Nanobody mutations against a MerR family regulator

The nanobody covers a mostly helical, leucine-rich surface, edged with arginines, on a MerR family transcriptional regulator from Actinomycetes. All structures and outcomes here are computed rather than measured, so real binding may differ.

Target sequence: MTTVYALAVPARLSLDRFARQANLHPVMVRRYVALGLLDCSRDAAGELWFSPAAVRRVARVQRLHTDLSLNYTAIGLVMDLLDRVDELESALRRSQARGHEPADPEVPGSAA

Starting nanobody: QVQLVESGGGVVQTGDSLMLSCTVSGHDDRIIFTGWFRQTPRKQREFVAAILVDGSGTIYGNSVKGRFTVSRDNAKNMVYLRMNSLKPEDTAVYFCAVLRVDPDEDDDGPLKVYWGQGTQVTVSS

Backbone model:
Amino acid sequence: MTTVYALAVPARLSLDRFARQANLHPVMVRRYVALGLLDCSRDAAGELWFSPAAVRRVARVQRLHTDLSLNYTAIGLVMDLLDRVDELESALRRSQARGHEPADPEVPGSAA
Amino acid sequence: QVQLVESGGGVVQTGDSLMLSCTVSGHDDRIIFTGWFRQTPRKQREFVAAILVDGSGTIYGNSVKGRFTVSRDNAKNMVYLRMNSLKPEDTAVYFCAVLRVDPDEDDDGPLKVYWGQGTQVTVSS
């Protein structure tokens, strides 16, 4: 069975496609980028490209704005802290996984 | 379980200052901020102020910026809201709140707000 969904979903989304998937006006997508709430890449022609995974990030920003009435500056600080928590948890999981390596002399402290 | 108890509400006059306190129990490493919201009968709950868990900053709603100050005493597990230059439009029930990442979700899991019972602040003309 061919996985049609994998072939139909591009690795990156154009501004207009991303805006539609995120249910956010393209002007606001650009504003989120300018505010540092959303990352994108730019090709040689100047076109903006977005990760499909970032649709969920936009949804989180929208919920913080709508449900908690946070302004975008406050949302930026919250998102930065969430990103740092995620980074620290990932680093901790990697450190704990290395601590499960076979005991004794084959594991020098290089991973510590 | 996170539990929050507010105190310090009351009736004051326009221009007065008042300090609210919140005791926070059940604190853990998934808390993002602790702060204050307020509710009037006609409006949705409005964000007032918060302090980030790592001490990196404070966040204020537009209507209170410059007049209100949020602070924290970690040794006592207390969060405070100092309200200066109070106006009648500041009359509301003030809730202490904690924003926390739900432990049952992945890295992008939903954020959950835990609420206190609220304390009434009334500002008379």

Numbering is sequential along each chain and follows no antibody scheme. Initially, all three binding loops (CDRs) touch the target, while the nanobody's framework residues Phe37 and Phe47 rest on target Leu68 and Leu70. Each design mutates the parent sequence, the best nanobody so far, and is compared with it.

1. V113A shortens a CDR3 valine that lies against target Leu68. The result is a predicted loss of affinity. No reliable binding position emerges, but alanine probably covers the leucine less fully.

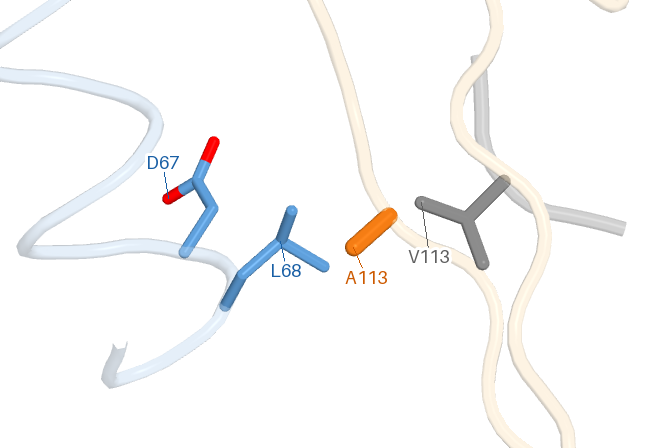
V113A beside target Asp67 and Leu68, with the old side chain in gray, the new in orange and target residues in blue. Here and below, any dashes link polar atoms that lie close in one sampled model; the discussion ignores those that don't recur across predictions.

2. D108S and L111P alter CDR3, where Asp108 grazes target Arg56 and Arg60, and Leu111 sits against target Arg60, Leu64 and Leu82. The pair is expected to reduce affinity. The complex cannot be modelled confidently; proline may sacrifice packing and constrain the loop, though either mutation could be responsible.

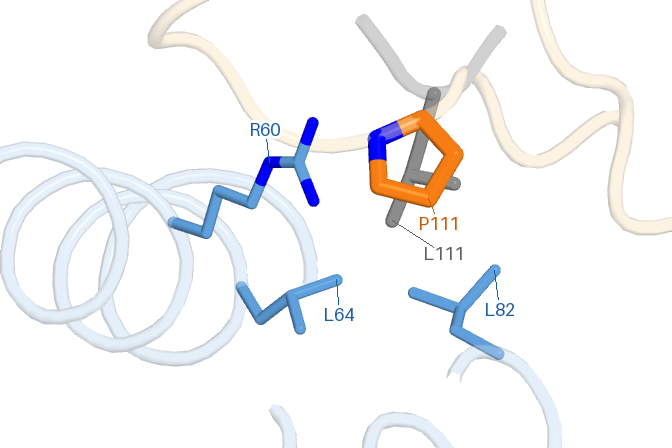
L111P with target Arg60, Leu64 and Leu82.

3. T58W enlarges a CDR2 residue that brushes target Leu77, while D107K reverses a CDR3 charge with no regular partner. Together they bring a predicted loss. The nanobody's placement becomes uncertain, leaving no contacts to explain why.

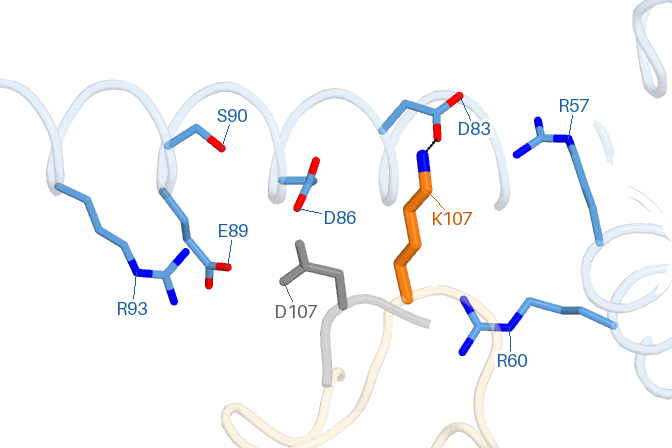
D107K with target residues including Arg57, Arg60, Asp86 and Glu89.

4. D54Y and S56G change CDR2, where Asp54 leans on target Leu81 and Ser56 makes no lasting contact. Affinity is expected to fall, and the starting nanobody remains the parent sequence. Without a dependable structure, tyrosine's bulk and glycine's flexibility are only possible causes.

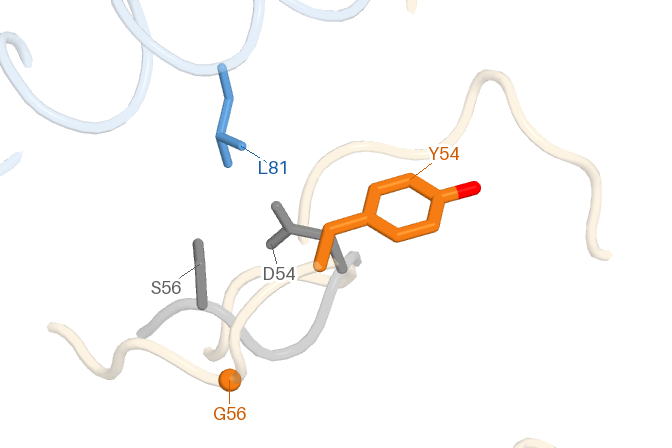
D54Y and S56G near target Leu81.

5. P110G replaces a CDR3 proline that has no consistent contact with the target. It gives a large predicted gain and enters the parent sequence. Glycine finds no partner either, but nanobody Asp108 now lies against target Arg63 and forms a salt bridge. A freer backbone probably lets the neighbouring residues settle better.

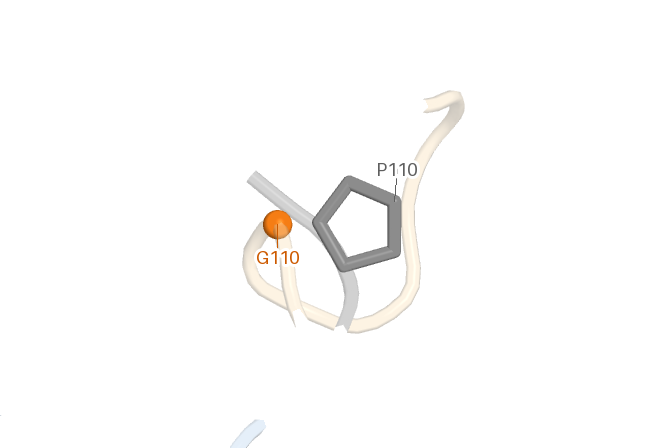
P110G, with no target residue near enough to draw.

6. L52T shortens a CDR2 leucine now resting on target Leu77 and Leu81; D108K reverses the charge paired with target Arg63. A large predicted loss follows. The nanobody shifts, Thr52 keeps only Leu81, and Lys108 hardly reaches Arg63. Reduced hydrophobic cover and the broken salt bridge may both contribute.

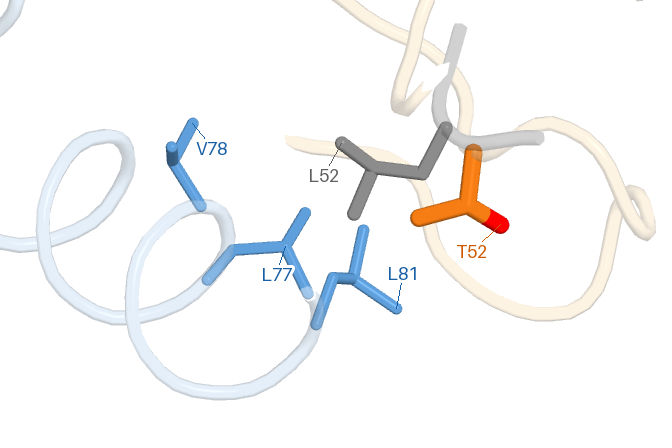
L52T with target Leu77, Val78 and Leu81.

7. I32L moves the branch in a CDR1 side chain that touches target Leu81 and Leu82. This is expected to reduce affinity. Both contacts persist, while nanobody Val101 gains target Leu82 and nanobody Leu52 loses target Leu77. Isoleucine's shape may suit the surrounding packing better.

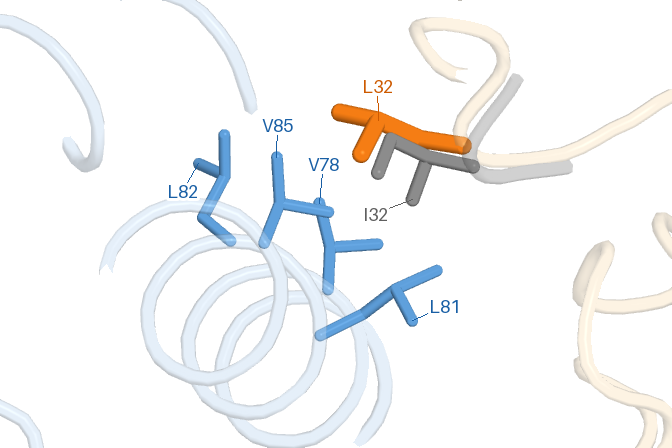
I32L among target Val78, Leu81, Leu82 and Val85.

8. L52Y enlarges the residue against target Leu77 and Leu81, and V101N makes a CDR3 contact with target Val85 polar. The predicted loss is large, and no convincing arrangement is found. The ring may crowd the helix, or the amide may sit poorly against valine.

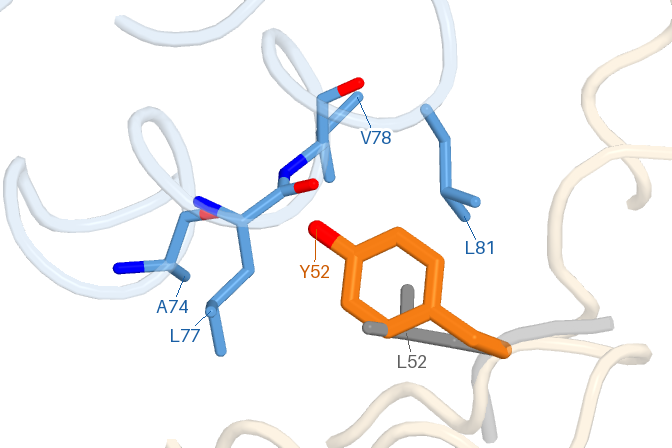
L52Y, overlaid on the parent's pose, with target Ala74, Leu77, Val78 and Leu81.

9. L99N changes a CDR3 leucine in light contact with target Leu64, Leu68 and Val78. It is expected to reduce affinity sharply. The binding position is unresolved, but burying an amide among hydrocarbons is probably costly. Light contact need not mean a position is dispensable.

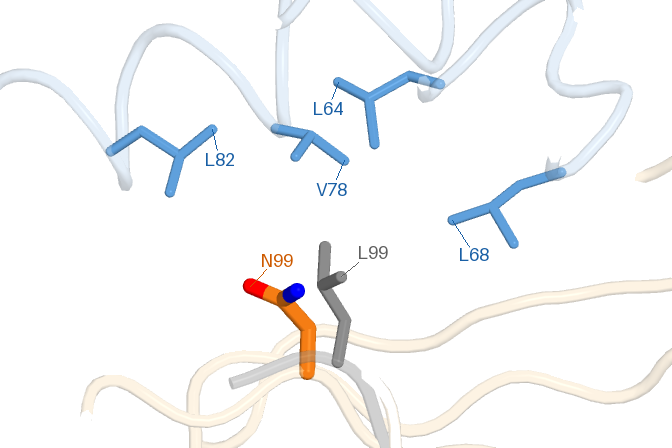
L99N, overlaid on the parent's pose, with target Leu64, Leu68, Val78 and Leu82.

10. I32Q puts glutamine where isoleucine meets target Leu81 and Leu82. The outcome is a predicted loss, which the unchanged contacts do not explain. Since leucine also falls short here, shape may matter as well as hydrophobicity.

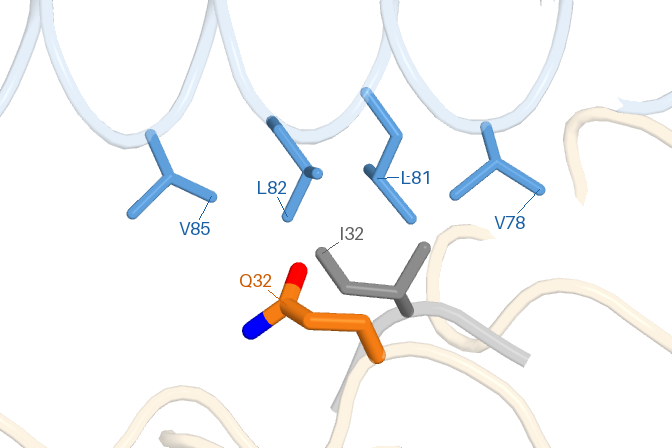
I32Q among target Val78, Leu81, Leu82 and Val85.

11. D29F replaces a CDR1 aspartate with no stable partner, and D108R replaces the one bridging to target Arg63. The design is expected to enhance affinity, and both mutations carry forward. Phe29 spreads over target Val85, Leu88, Glu89 and Leu92. Arg108 lies against Arg63 despite their like charges, and both it and nanobody Leu111 form backbone hydrogen bonds with that residue. The new aromatic packing is a plausible cause, although neither mutation is tested alone.

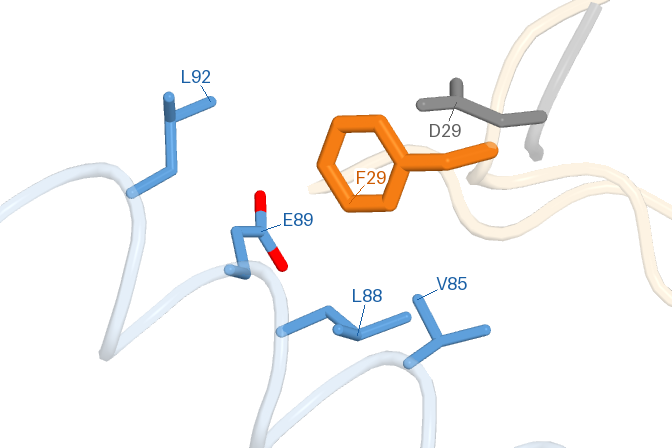
D29F with target Val85, Leu88, Glu89 and Leu92.

12. V53S changes a CDR2 residue that skims target Leu81, while G109D adds a side chain to a CDR3 glycine sharing a backbone hydrogen bond with target Arg60. With a predicted gain, this becomes the parent sequence. Ser53 remains peripheral. Asp109 makes backbone hydrogen bonds with target Arg56 and Arg60, nestles against Ala59, Arg60 and Arg63, and forms a salt bridge with Arg63, which nanobody Arg108 leaves. Exchanging repulsion for attraction probably helps, though Ser53 may contribute.

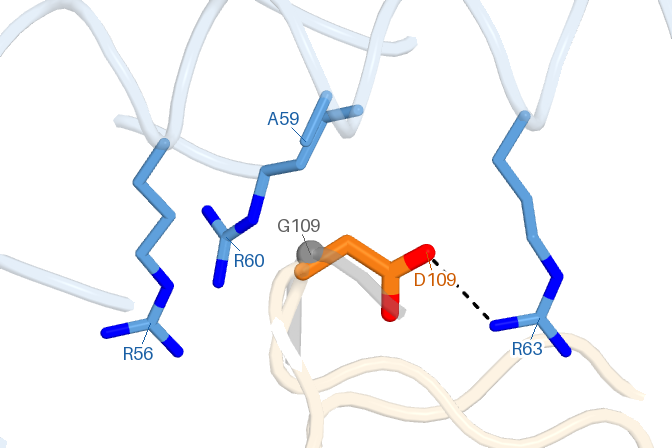
G109D with target Arg56, Ala59, Arg60 and Arg63.

13. I59T alters the CDR2 contact with target Ala74, and L111I reshapes a leucine that touches target Arg60 and hydrogen-bonds to Arg63. Predicted affinity drops. Thr59 still meets Ala74, while Ile111 keeps the backbone bond but moves its packing to Arg63. Added polarity or lost cover of Arg60 could be the cost.

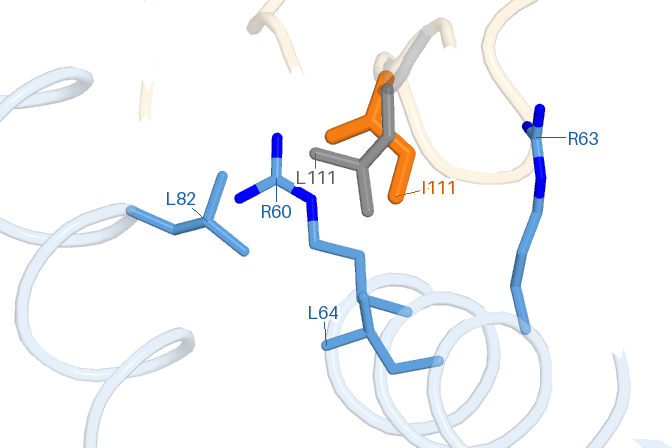
L111I with target Arg60, Arg63, Leu64 and Leu82.

14. L99I and V101L exchange hydrophobic residues in CDR3, where Leu99 grazes target Leu64, Leu68 and Val78, and Val101 meets target Val85. They produce a predicted loss. Yet Ile99 now presses on Leu68, and Leu101 reaches target Leu82 as well as Val85, so the contacts offer no clear explanation.

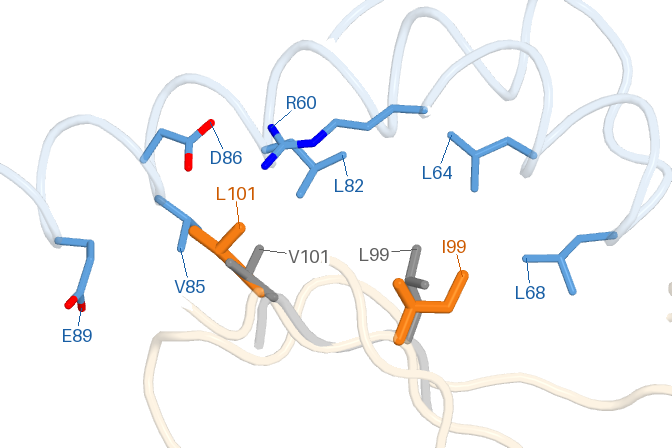
V101L and L99I with target residues including Leu64, Leu68, Leu82 and Val85.

15. D54Y replaces an aspartate that touches target Leu81 and now forms a salt bridge with Arg84; L99V shortens the leucine near target Leu64, Leu68 and Val78. The combination is expected to reduce affinity. Tyr54 adds target Leu88 but gives up the bridge, and Val99 brushes only Leu68. The extra packing may not repay those losses.

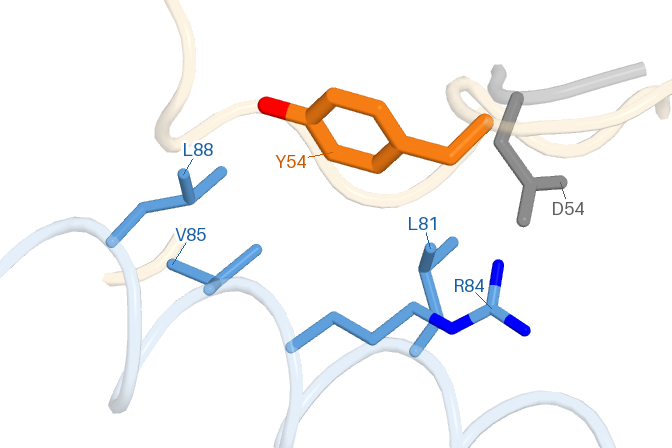
D54Y with target Leu81, Arg84, Val85 and Leu88.

16. L52I changes a leucine now only skimming target Leu77, Val78 and Leu81, and D109Y replaces the aspartate paired with target Arg63. This design shows a predicted loss. The nanobody shifts, and Ile52 sits more closely on Leu77 and Leu81. Tyr109 retains the backbone hydrogen bonds but cannot form the salt bridge, a likely penalty among arginines.

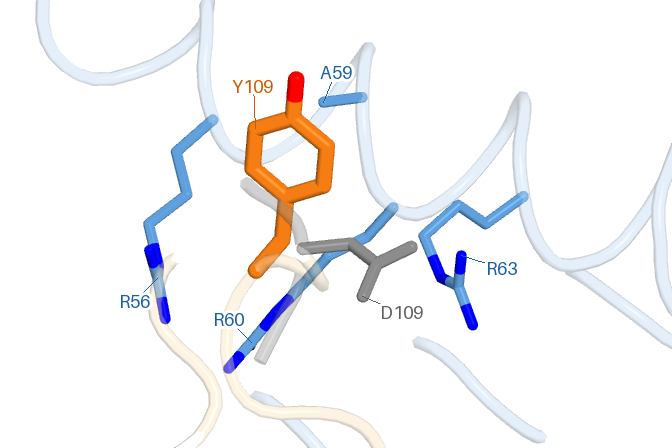
D109Y with target Arg56, Ala59, Arg60 and Arg63.

17. F29N replaces the ring covering target Val85, Leu88, Glu89 and Leu92, while S53I enlarges a residue at the edge of target Leu81. Weaker binding is expected. Asn29 merely grazes Val85 and Ile53 gains no contact, pointing to the missing ring as the likelier cause.

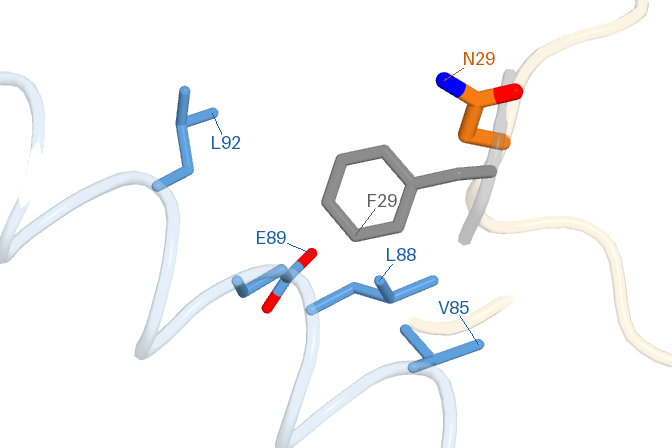
F29N with target Val85, Leu88, Glu89 and Leu92.

18. I32L changes the isoleucine now against target Leu81, Leu82 and Val85, and L52P replaces the leucine brushing target Leu77, Val78 and Leu81. The pair gives a large predicted loss. Leu32 loses Val85, and Pro52 keeps only a faint contact with Leu81. Proline may distort CDR2, compounding the cost seen earlier for I32L alone.

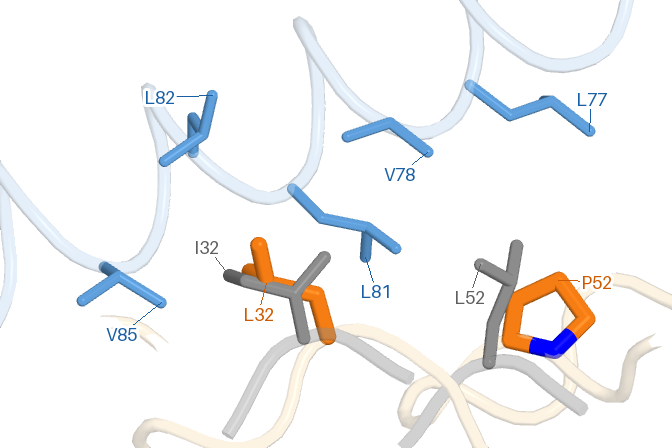
I32L and L52P with target Leu77, Val78, Leu81, Leu82 and Val85.

The best overall is design 12, which carries D29F, V53S, D108R, G109D and P110G and shows a large predicted gain over the start.

Final nanobody: QVQLVESGGGVVQTGDSLMLSCTVSGHDFRIIFTGWFRQTPRKQREFVAAILSDGSGTIYGNSVKGRFTVSRDNAKNMVYLRMNSLKPEDTAVYFCAVLRVDPDEDDRDGLKVYWGQGTQVTVSS

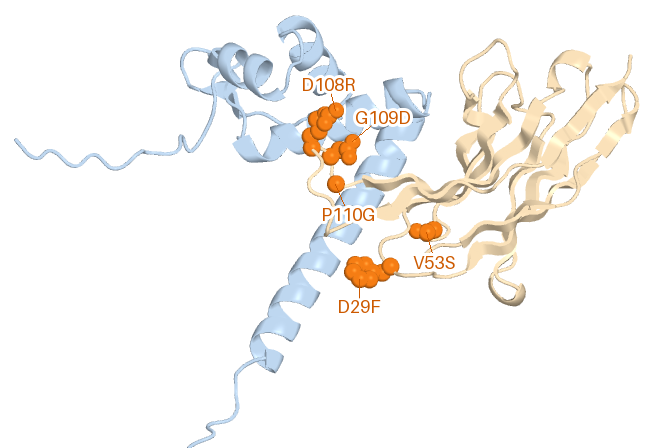
The final complex, with the target in pale blue, the nanobody in pale orange and side chains that differ from the start as orange spheres.

The predictions favor broad hydrophobic cover of this target. Nanobody Phe29, Ile32, Phe33, Ile59 and Val101 line the target helix from Ala74 to Leu92, while nanobody Phe37, Phe47 and Val113 cover target Leu68 to Leu70. Single mutations support keeping isoleucine at nanobody position 32, leucine at 99 and valine at 113.

Around this patch, they favor complementary charges: nanobody Asp109 with target Arg63, nanobody Asp54 with target Arg84, and nanobody Arg30 with target Glu89. In CDR3, a flexible Gly110 is preferred, beside a Leu111 that rests on target Arg60.

The changes to avoid are polar residues at the hydrophobic positions and, on the less certain evidence of paired mutations, replacing nanobody Leu52 or Leu111 or trading the bridging aspartates at 54 and 109 for tyrosine. Even conservative swaps that add contacts can lower predicted affinity, so side-chain shape deserves as much care as chemistry.